# A minibinder at an arginine-bearing surface of a pyridoxamine 5'-phosphate oxidase family protein

An arginine projected from a strand of the target, a pyridoxamine 5'-phosphate oxidase family protein from Actinomycetota, at a site that also held leucines, histidines and glutamates. An 85-residue minibinder faced this surface with its second and fifth helices and the loop following its first helix.

Target sequence: MSIAVELSDLPDTLAPYPWGYLVTVGPDLRAHVLAVPTRFLGGTFLFEAGRSTRANAAARPEVTLVFPPIEPHGYSLLVDGSAVVHDAHIEVRPSTAVLHRPAITASE

Starting binder: SEKEIEEFAEKIRKVLEKSYSEYALDSIIEELKKLLEYAESEGKLDQLIRMIKEGKEGKIKEEFEDLSKESIAVVEIVIEALQKQ

The two are predicted to dock like this:
């Protein structure tokens, strides 16, 4: 189940998500995943990242952020965006955002 | 004062300028100035600057109720940068 999120609503939509995962793609087209705190300012996500993640983002700037729910039945927030690397940081400008829940939801 | 706000913001801009794009840096400094102006309107400008320099993020959140997420992000960014100097 997916619910589109307008980018203008991102600041409010991000409120229940204290942290997430930055997904980048390496040269073998394998996903690499980094846990990051939720930091969104001026329409841009800002993170420190290690050498491997920065190299991936520099070479393949199309990235995804996954903000998991705190609660078992909550929605994840999925954000696709474009990355730019500066020094030890990555800046991600979002292009799309959706709230997503597993197709099978536990009823207990 | 406005002069004190501009001087601190310029100091922080120089600390951060290598780490961020101009767009992100402009956004960070704009939000920092808004927070400093708010603190000044509450008579707490010097207190806030001191807590930032001392890395007292928790005290800042206690002293200033209902900080926006942007203000919290700016406090975190600035404190992290000053701690690495």
């Amino acid at each position: 189940m997916s619910i589109a999120v307008e980018l203008s609503d991102l600041p409010d939509t991000l409120a229940p998500y204290p942290w997430g995962y930055l997904v980048t793609v390496g040269p073998d087209l394998r996903a690499h995943v980094l846990a990051v705190p939720t930091r969104f300012l001026g329409g841009t996500f800002l993170f420190e990242a290690g050498r491997s993640t920065r190299a991936n983002a520099a070479a393949r700037p199309e990235v995804t952020l996954v903000f998991p729910p705190i609660e078992p039945h909550g929605y994840s927030l999925l954000v696709d965006g474009s990355a730019v690397v500066h020094d030890a940081h990555i800046e991600v400008r979002p292009s799309t955002a959706v709230l997503h829940r597993p197709a099978i939801t536990a009823s207990e | 004062s406005e002069k004190e706000i501009e001087e601190f913001a310029e100091k922080i801009r120089k600390v951060l300028e290598k780490s961020y794009s101009e767009y992100a840096l402009d956004s960070i400094i704009e939000e920092l100035k808004k927070l400093l102006e708010y603190a000044e309107s509450e008579g707490k400008l010097d207190q806030l600057i001191r807590m930032i320099k001392e890395g007292k993020e928790g005290k800042i959140k206690e002293e200033f109720e209902d900080l926006s997420k942007e203000s919290i992000a700016v406090v975190e960014i600035v404190i992290e940068a000053l701690q690495k100097q």

All structures and mutational effects were computed, not determined by experiment. Each mutant was made from the best design so far, the incumbent, and compared with it.

## Glutamate 76 to arginine

Predicted binding fell sharply with glutamate 76 to arginine. The glutamate, on the binder's fifth helix, had formed a salt bridge with target Arg39, whereas the mutant could not be placed reliably. Repulsion between the arginines was a plausible cause.

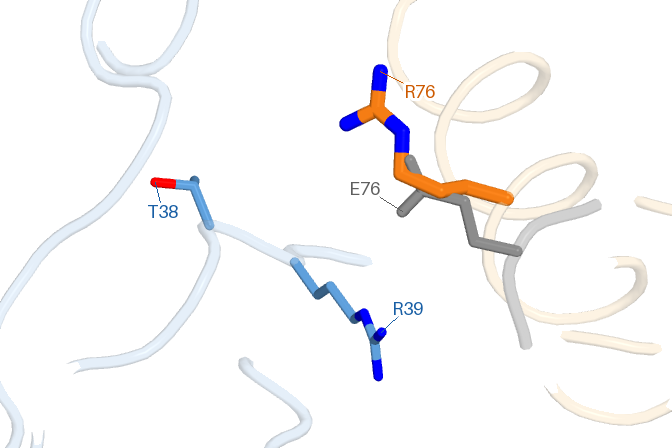
Glutamate 76 to arginine, with the old side chain in gray, the new in orange, and target Thr38 and Arg39 in blue. In every panel, a dashed line is a polar contact in that particular model; the discussion ignores those that don't recur across predictions.

## Glutamate 70 to phenylalanine

Glutamate 70 to phenylalanine was likely a major setback. Glu70, also on the fifth helix, had rested against target Leu41. An aromatic ring might seem a natural partner for leucine, but no dependable model of the complex emerged to show how it sat.

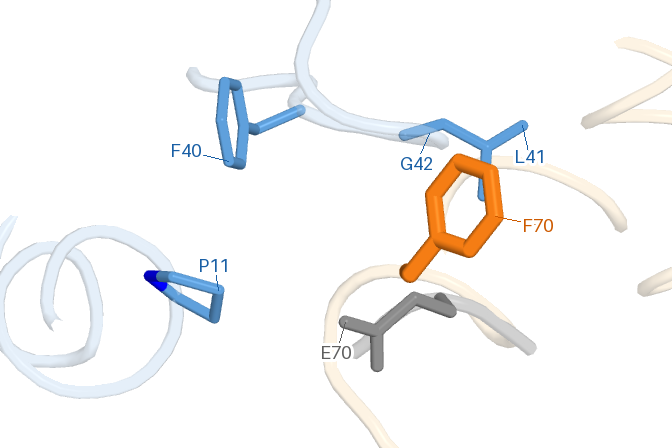
Glutamate 70 to phenylalanine, overlaid on the incumbent's pose, with target Pro11, Phe40, Leu41 and Gly42.

## Lysine 18 to arginine

Lysine 18 to arginine left the binder's predicted potency about the same and was not retained. From the loop, either side chain only grazed target Asp87, so both the charge and the marginal contact were preserved.

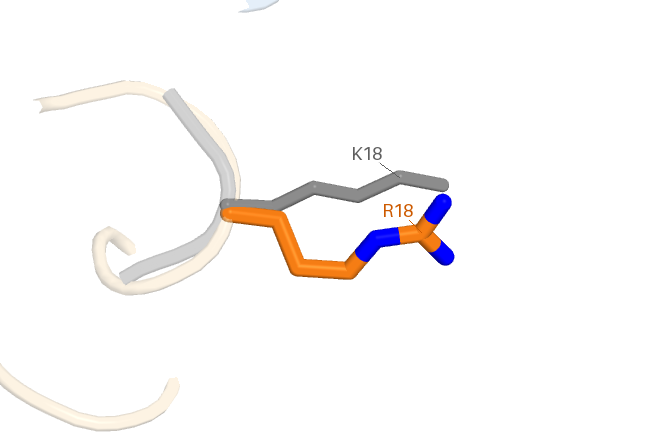
Lysine 18 to arginine, with no target residue near enough to be drawn.

## Isoleucine 28 to leucine

With isoleucine 28 to leucine, computed binding dropped steeply. Ile28, on the second helix, had lain against target Leu46; leucine met target Leu41 instead. Binder Ser21 also exchanged packing against target His86 for a backbone hydrogen bond to it. Since the isomers are similarly hydrophobic, the position of the branch probably mattered.

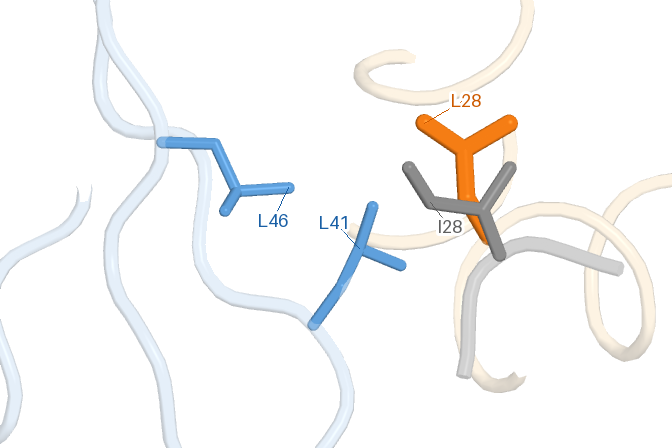
Isoleucine 28 to leucine, with target Leu41 and Leu46.

## Glutamate 70 to aspartate

Glutamate 70 to aspartate was predicted to be a severe setback. Where glutamate had reached target Leu41, the shorter acid left the binder's placement uncertain. Together with the phenylalanine result, this suggested a need for a long, flexible side chain rather than charge or bulk alone.

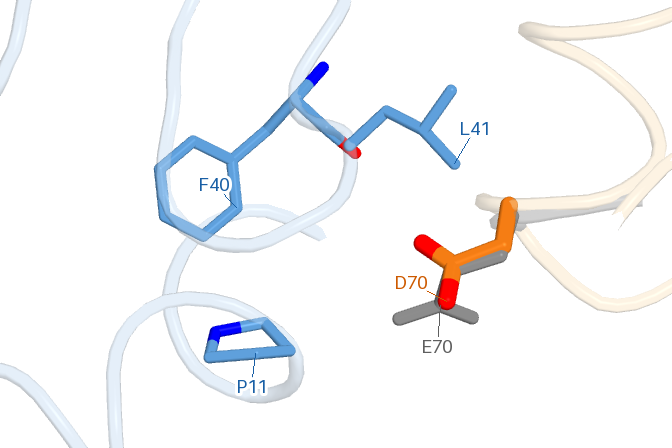
Glutamate 70 to aspartate, with target Pro11, Phe40 and Leu41.

## Glutamate 31 to aspartate

Glutamate 31 to aspartate rendered the binder far less potent in the predictions. Glu31 had leaned on target Leu41 from the second helix, and the mutant had no trustworthy bound arrangement. Glutamate's extra methylene may have supplied the reach for that contact.

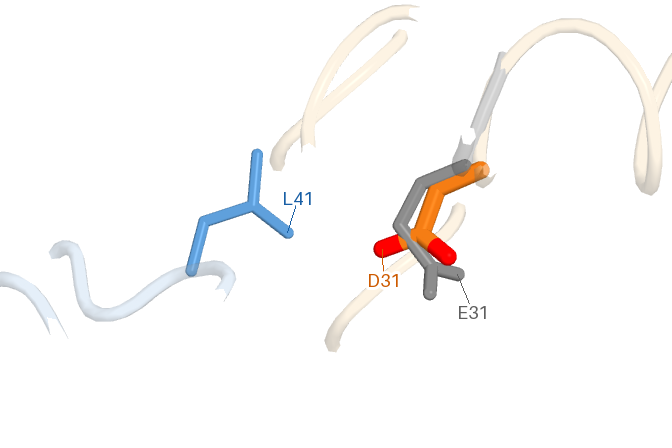
Glutamate 31 to aspartate, beside target Leu41.

## Alanine 73 to serine

Predicted binding rose with alanine 73 to serine, and this mutant became the incumbent. On the fifth helix, alanine had only brushed target Arg39. Serine packed against Arg39 and Leu41 and hydrogen-bonded to the target backbone at Phe40, its small hydroxyl apparently suiting the close approach to the strand.

Elsewhere, binder Ser19 and Tyr20 gained backbone hydrogen bonds to target His89 and His86, respectively, and binder Lys69 gained contact with target Thr38.

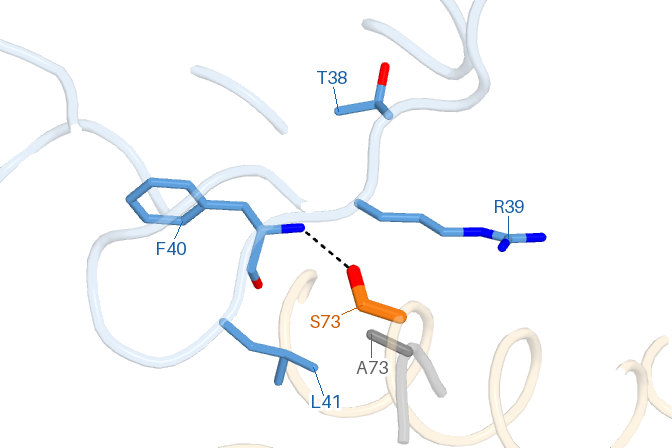
Alanine 73 to serine, with target Thr38, Arg39, Phe40 and Leu41.

## Glutamate 76 to aspartate

Glutamate 76 to aspartate was likely a large step backward. The salt bridge with target Arg39 dwindled to a glancing contact. The charge was unchanged, so the loss was most simply attributed to aspartate's shorter reach.

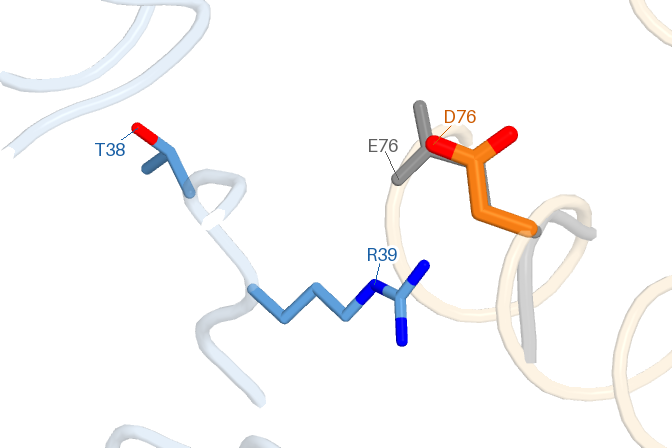
Glutamate 76 to aspartate, with target Thr38 and Arg39.

## Glutamate 80 to histidine

Glutamate 80 to histidine greatly reduced the binder's expected potency. Glu80, on the fifth helix, had formed a salt bridge with target Arg39 despite lying near the like charge of target Glu48. Histidine lost the bridge and scarcely met Glu48.

Binder Tyr20 also lost its hydrogen bond to target His86, and binder Ser73 its contacts with target Phe40 and Leu41. The salt bridge seemed to outweigh any relief from repulsion.

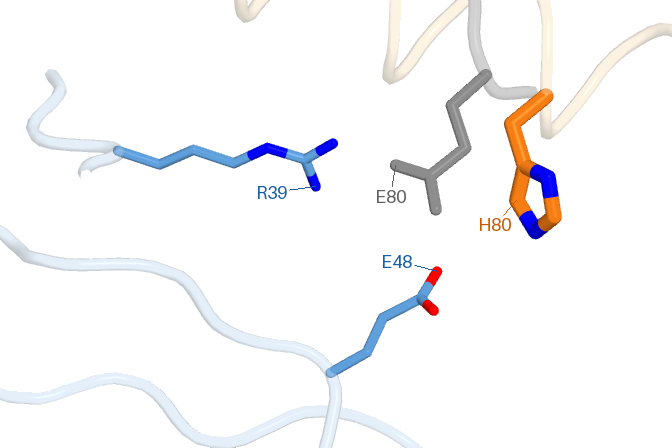
Glutamate 80 to histidine, with target Arg39 and Glu48.

## Serine 73 to glutamate

Modelled binding declined sharply with serine 73 to glutamate. The new residue kept the contact with target Arg39 and the hydrogen bond to the Phe40 backbone, but not the packing against Leu41. The contacts that binder Ser19, Tyr20 and Lys69 had gained with serine disappeared, suggesting that the larger, charged group unsettled the wider fit.

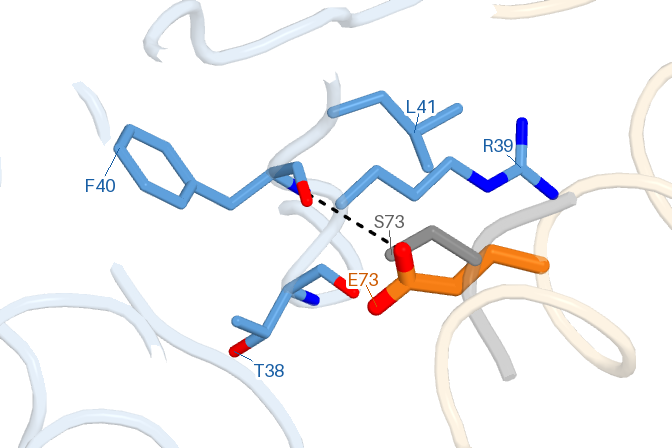
Serine 73 to glutamate, with target Thr38, Arg39, Phe40 and Leu41.

## Lysine 69 to glutamine

Lysine 69 to glutamine was likely an improvement, and it joined Ser73 in the incumbent. From the fifth helix, lysine had lain against target Leu14 and Thr38, whereas glutamine hydrogen-bonded to the Thr38 backbone. A neutral amide costs less to remove from water than a charged amine, which may have helped.

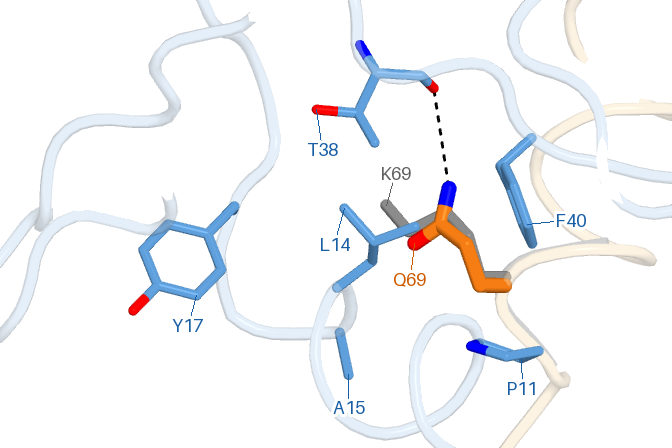
Lysine 69 to glutamine, with target residues including Leu14, Ala15 and Thr38.

## Tyrosine 23 to phenylalanine

Tyrosine 23 to phenylalanine was predicted to make the binder much less potent. Tyr23, on the second helix, had hydrogen-bonded to the target backbone at Gly42; phenylalanine merely skimmed Gly42, Thr44 and Arg93. The hydroxyl appeared to matter more than the gains elsewhere: a backbone hydrogen bond between binder Ser21 and target His86, and packing between binder Ala24 and target Glu91.

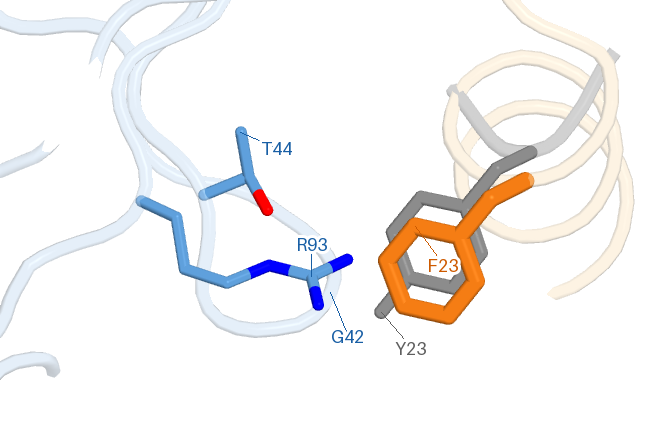
Tyrosine 23 to phenylalanine, with target Gly42, Thr44 and Arg93.

## Glutamate 31 to glutamine, serine 73 to asparagine and isoleucine 77 to valine

With glutamate 31 to glutamine, serine 73 to asparagine and isoleucine 77 to valine together, predicted binding fell steeply. Gln31 still met target Leu41, and Val77, on the fifth helix, still met target Arg39. Asn73 kept serine's contacts with target Arg39 and Phe40 but lost Leu41.

Binder Gln69 lost its hydrogen bond to target Thr38 and binder Glu70 its contact with target Pro11, while binder Ala24 gained packing against target Glu91. The changes at position 73 resembled those with glutamate, but no single mutation could be blamed.

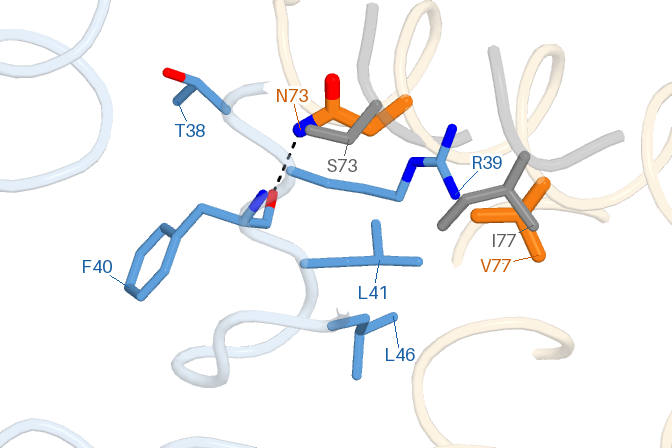
Serine 73 to asparagine and isoleucine 77 to valine, with target Thr38 through Leu41 and Leu46.

## Alanine 24 to isoleucine

Alanine 24 to isoleucine was likely a substantial setback. On the second helix, alanine had hardly reached target Leu46 and Glu91, and isoleucine pressed against both. However, binder Tyr20 lost its packing against Leu46 and its hydrogen bond to target His89, and binder Ser21 lost its backbone hydrogen bond to Glu91. The added bulk probably displaced the neighboring loop.

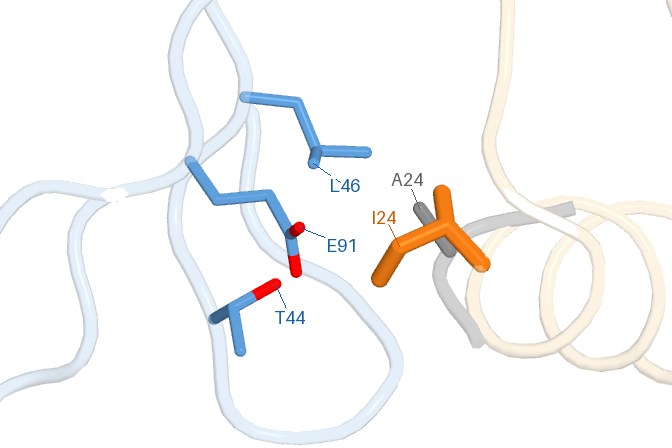
Alanine 24 to isoleucine, with target Thr44, Leu46 and Glu91.

## Valine 74 to leucine

Valine 74 to leucine lowered the binder's computed potency. This fifth-helix position made only slight contact with target Leu41 in incumbent and mutant alike, and binder Ile77 gained packing against target Leu46. The contacts did not explain the decline.

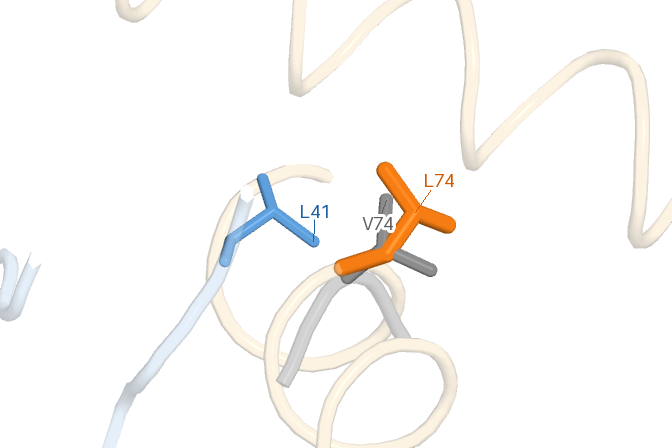
Valine 74 to leucine, beside target Leu41.

## Leucine 16 to valine, lysine 18 to glycine and glutamate 76 to glutamine

With leucine 16 to valine, lysine 18 to glycine and glutamate 76 to glutamine, predicted binding went up, and all three mutations were kept. Position 16, on the first helix, had no persistent target contact before or after, and position 18 continued to graze target His86 and Asp87.

Gln76 replaced the salt bridge to target Arg39 with a hydrogen bond. Unlike aspartate or arginine, glutamine preserved glutamate's length, which may explain why it was tolerated, but the gain could not be assigned to any one mutation.

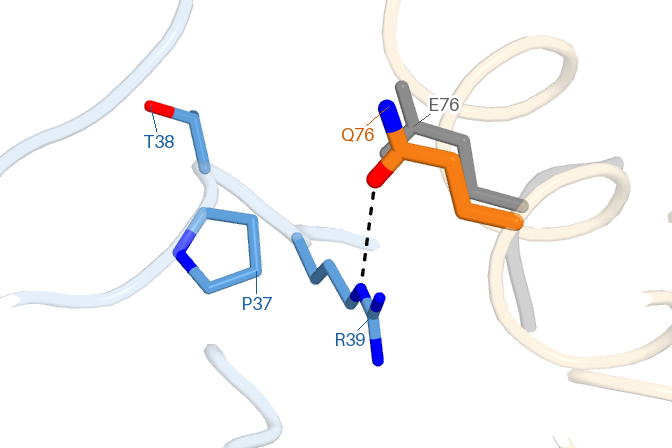
Glutamate 76 to glutamine, with target Pro37, Thr38 and Arg39.

## The resulting design and the target's preferences

The best design carried Val16, Gly18, Gln69, Ser73 and Gln76. It was predicted to be far better than the starting binder, and its interface was modelled with confidence.

Final binder: SEKEIEEFAEKIRKVVEGSYSEYALDSIIEELKKLLEYAESEGKLDQLIRMIKEGKEGKIKEEFEDLSQESISVVQIVIEALQKQ

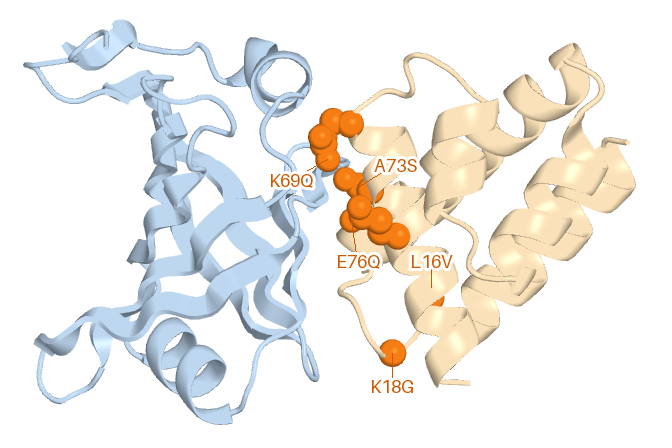
The whole final complex, with the target in pale blue, the binder in pale orange and the side chains that differ from the start as orange spheres.

Around target Arg39, the predictions favored glutamate at binder position 80 and a hydrogen-bond acceptor of glutamate's length at 76. Nearby, binder Lys84 paired with target Glu48, although it was never varied. For the target backbone at Thr38, Phe40 and Gly42, the preferred binder partners were the polar side chains of Gln69, Ser73 and Tyr23, respectively.

Over target Leu41 and Leu46, the predictions favored isoleucine at binder position 28 and full-length glutamates at 31 and 70, though Glu31 was not among the final contacts. A small residue at 24 appeared to leave room for binder Ser19, Tyr20 and Ser21 to engage target His86, His89 and Glu91.

The predictions argued against shortening the interface glutamates, facing Arg39 with another arginine, removing the hydroxyl of binder Tyr23, or adding bulk at binder positions 24, 70 and 74, or beyond serine at 73.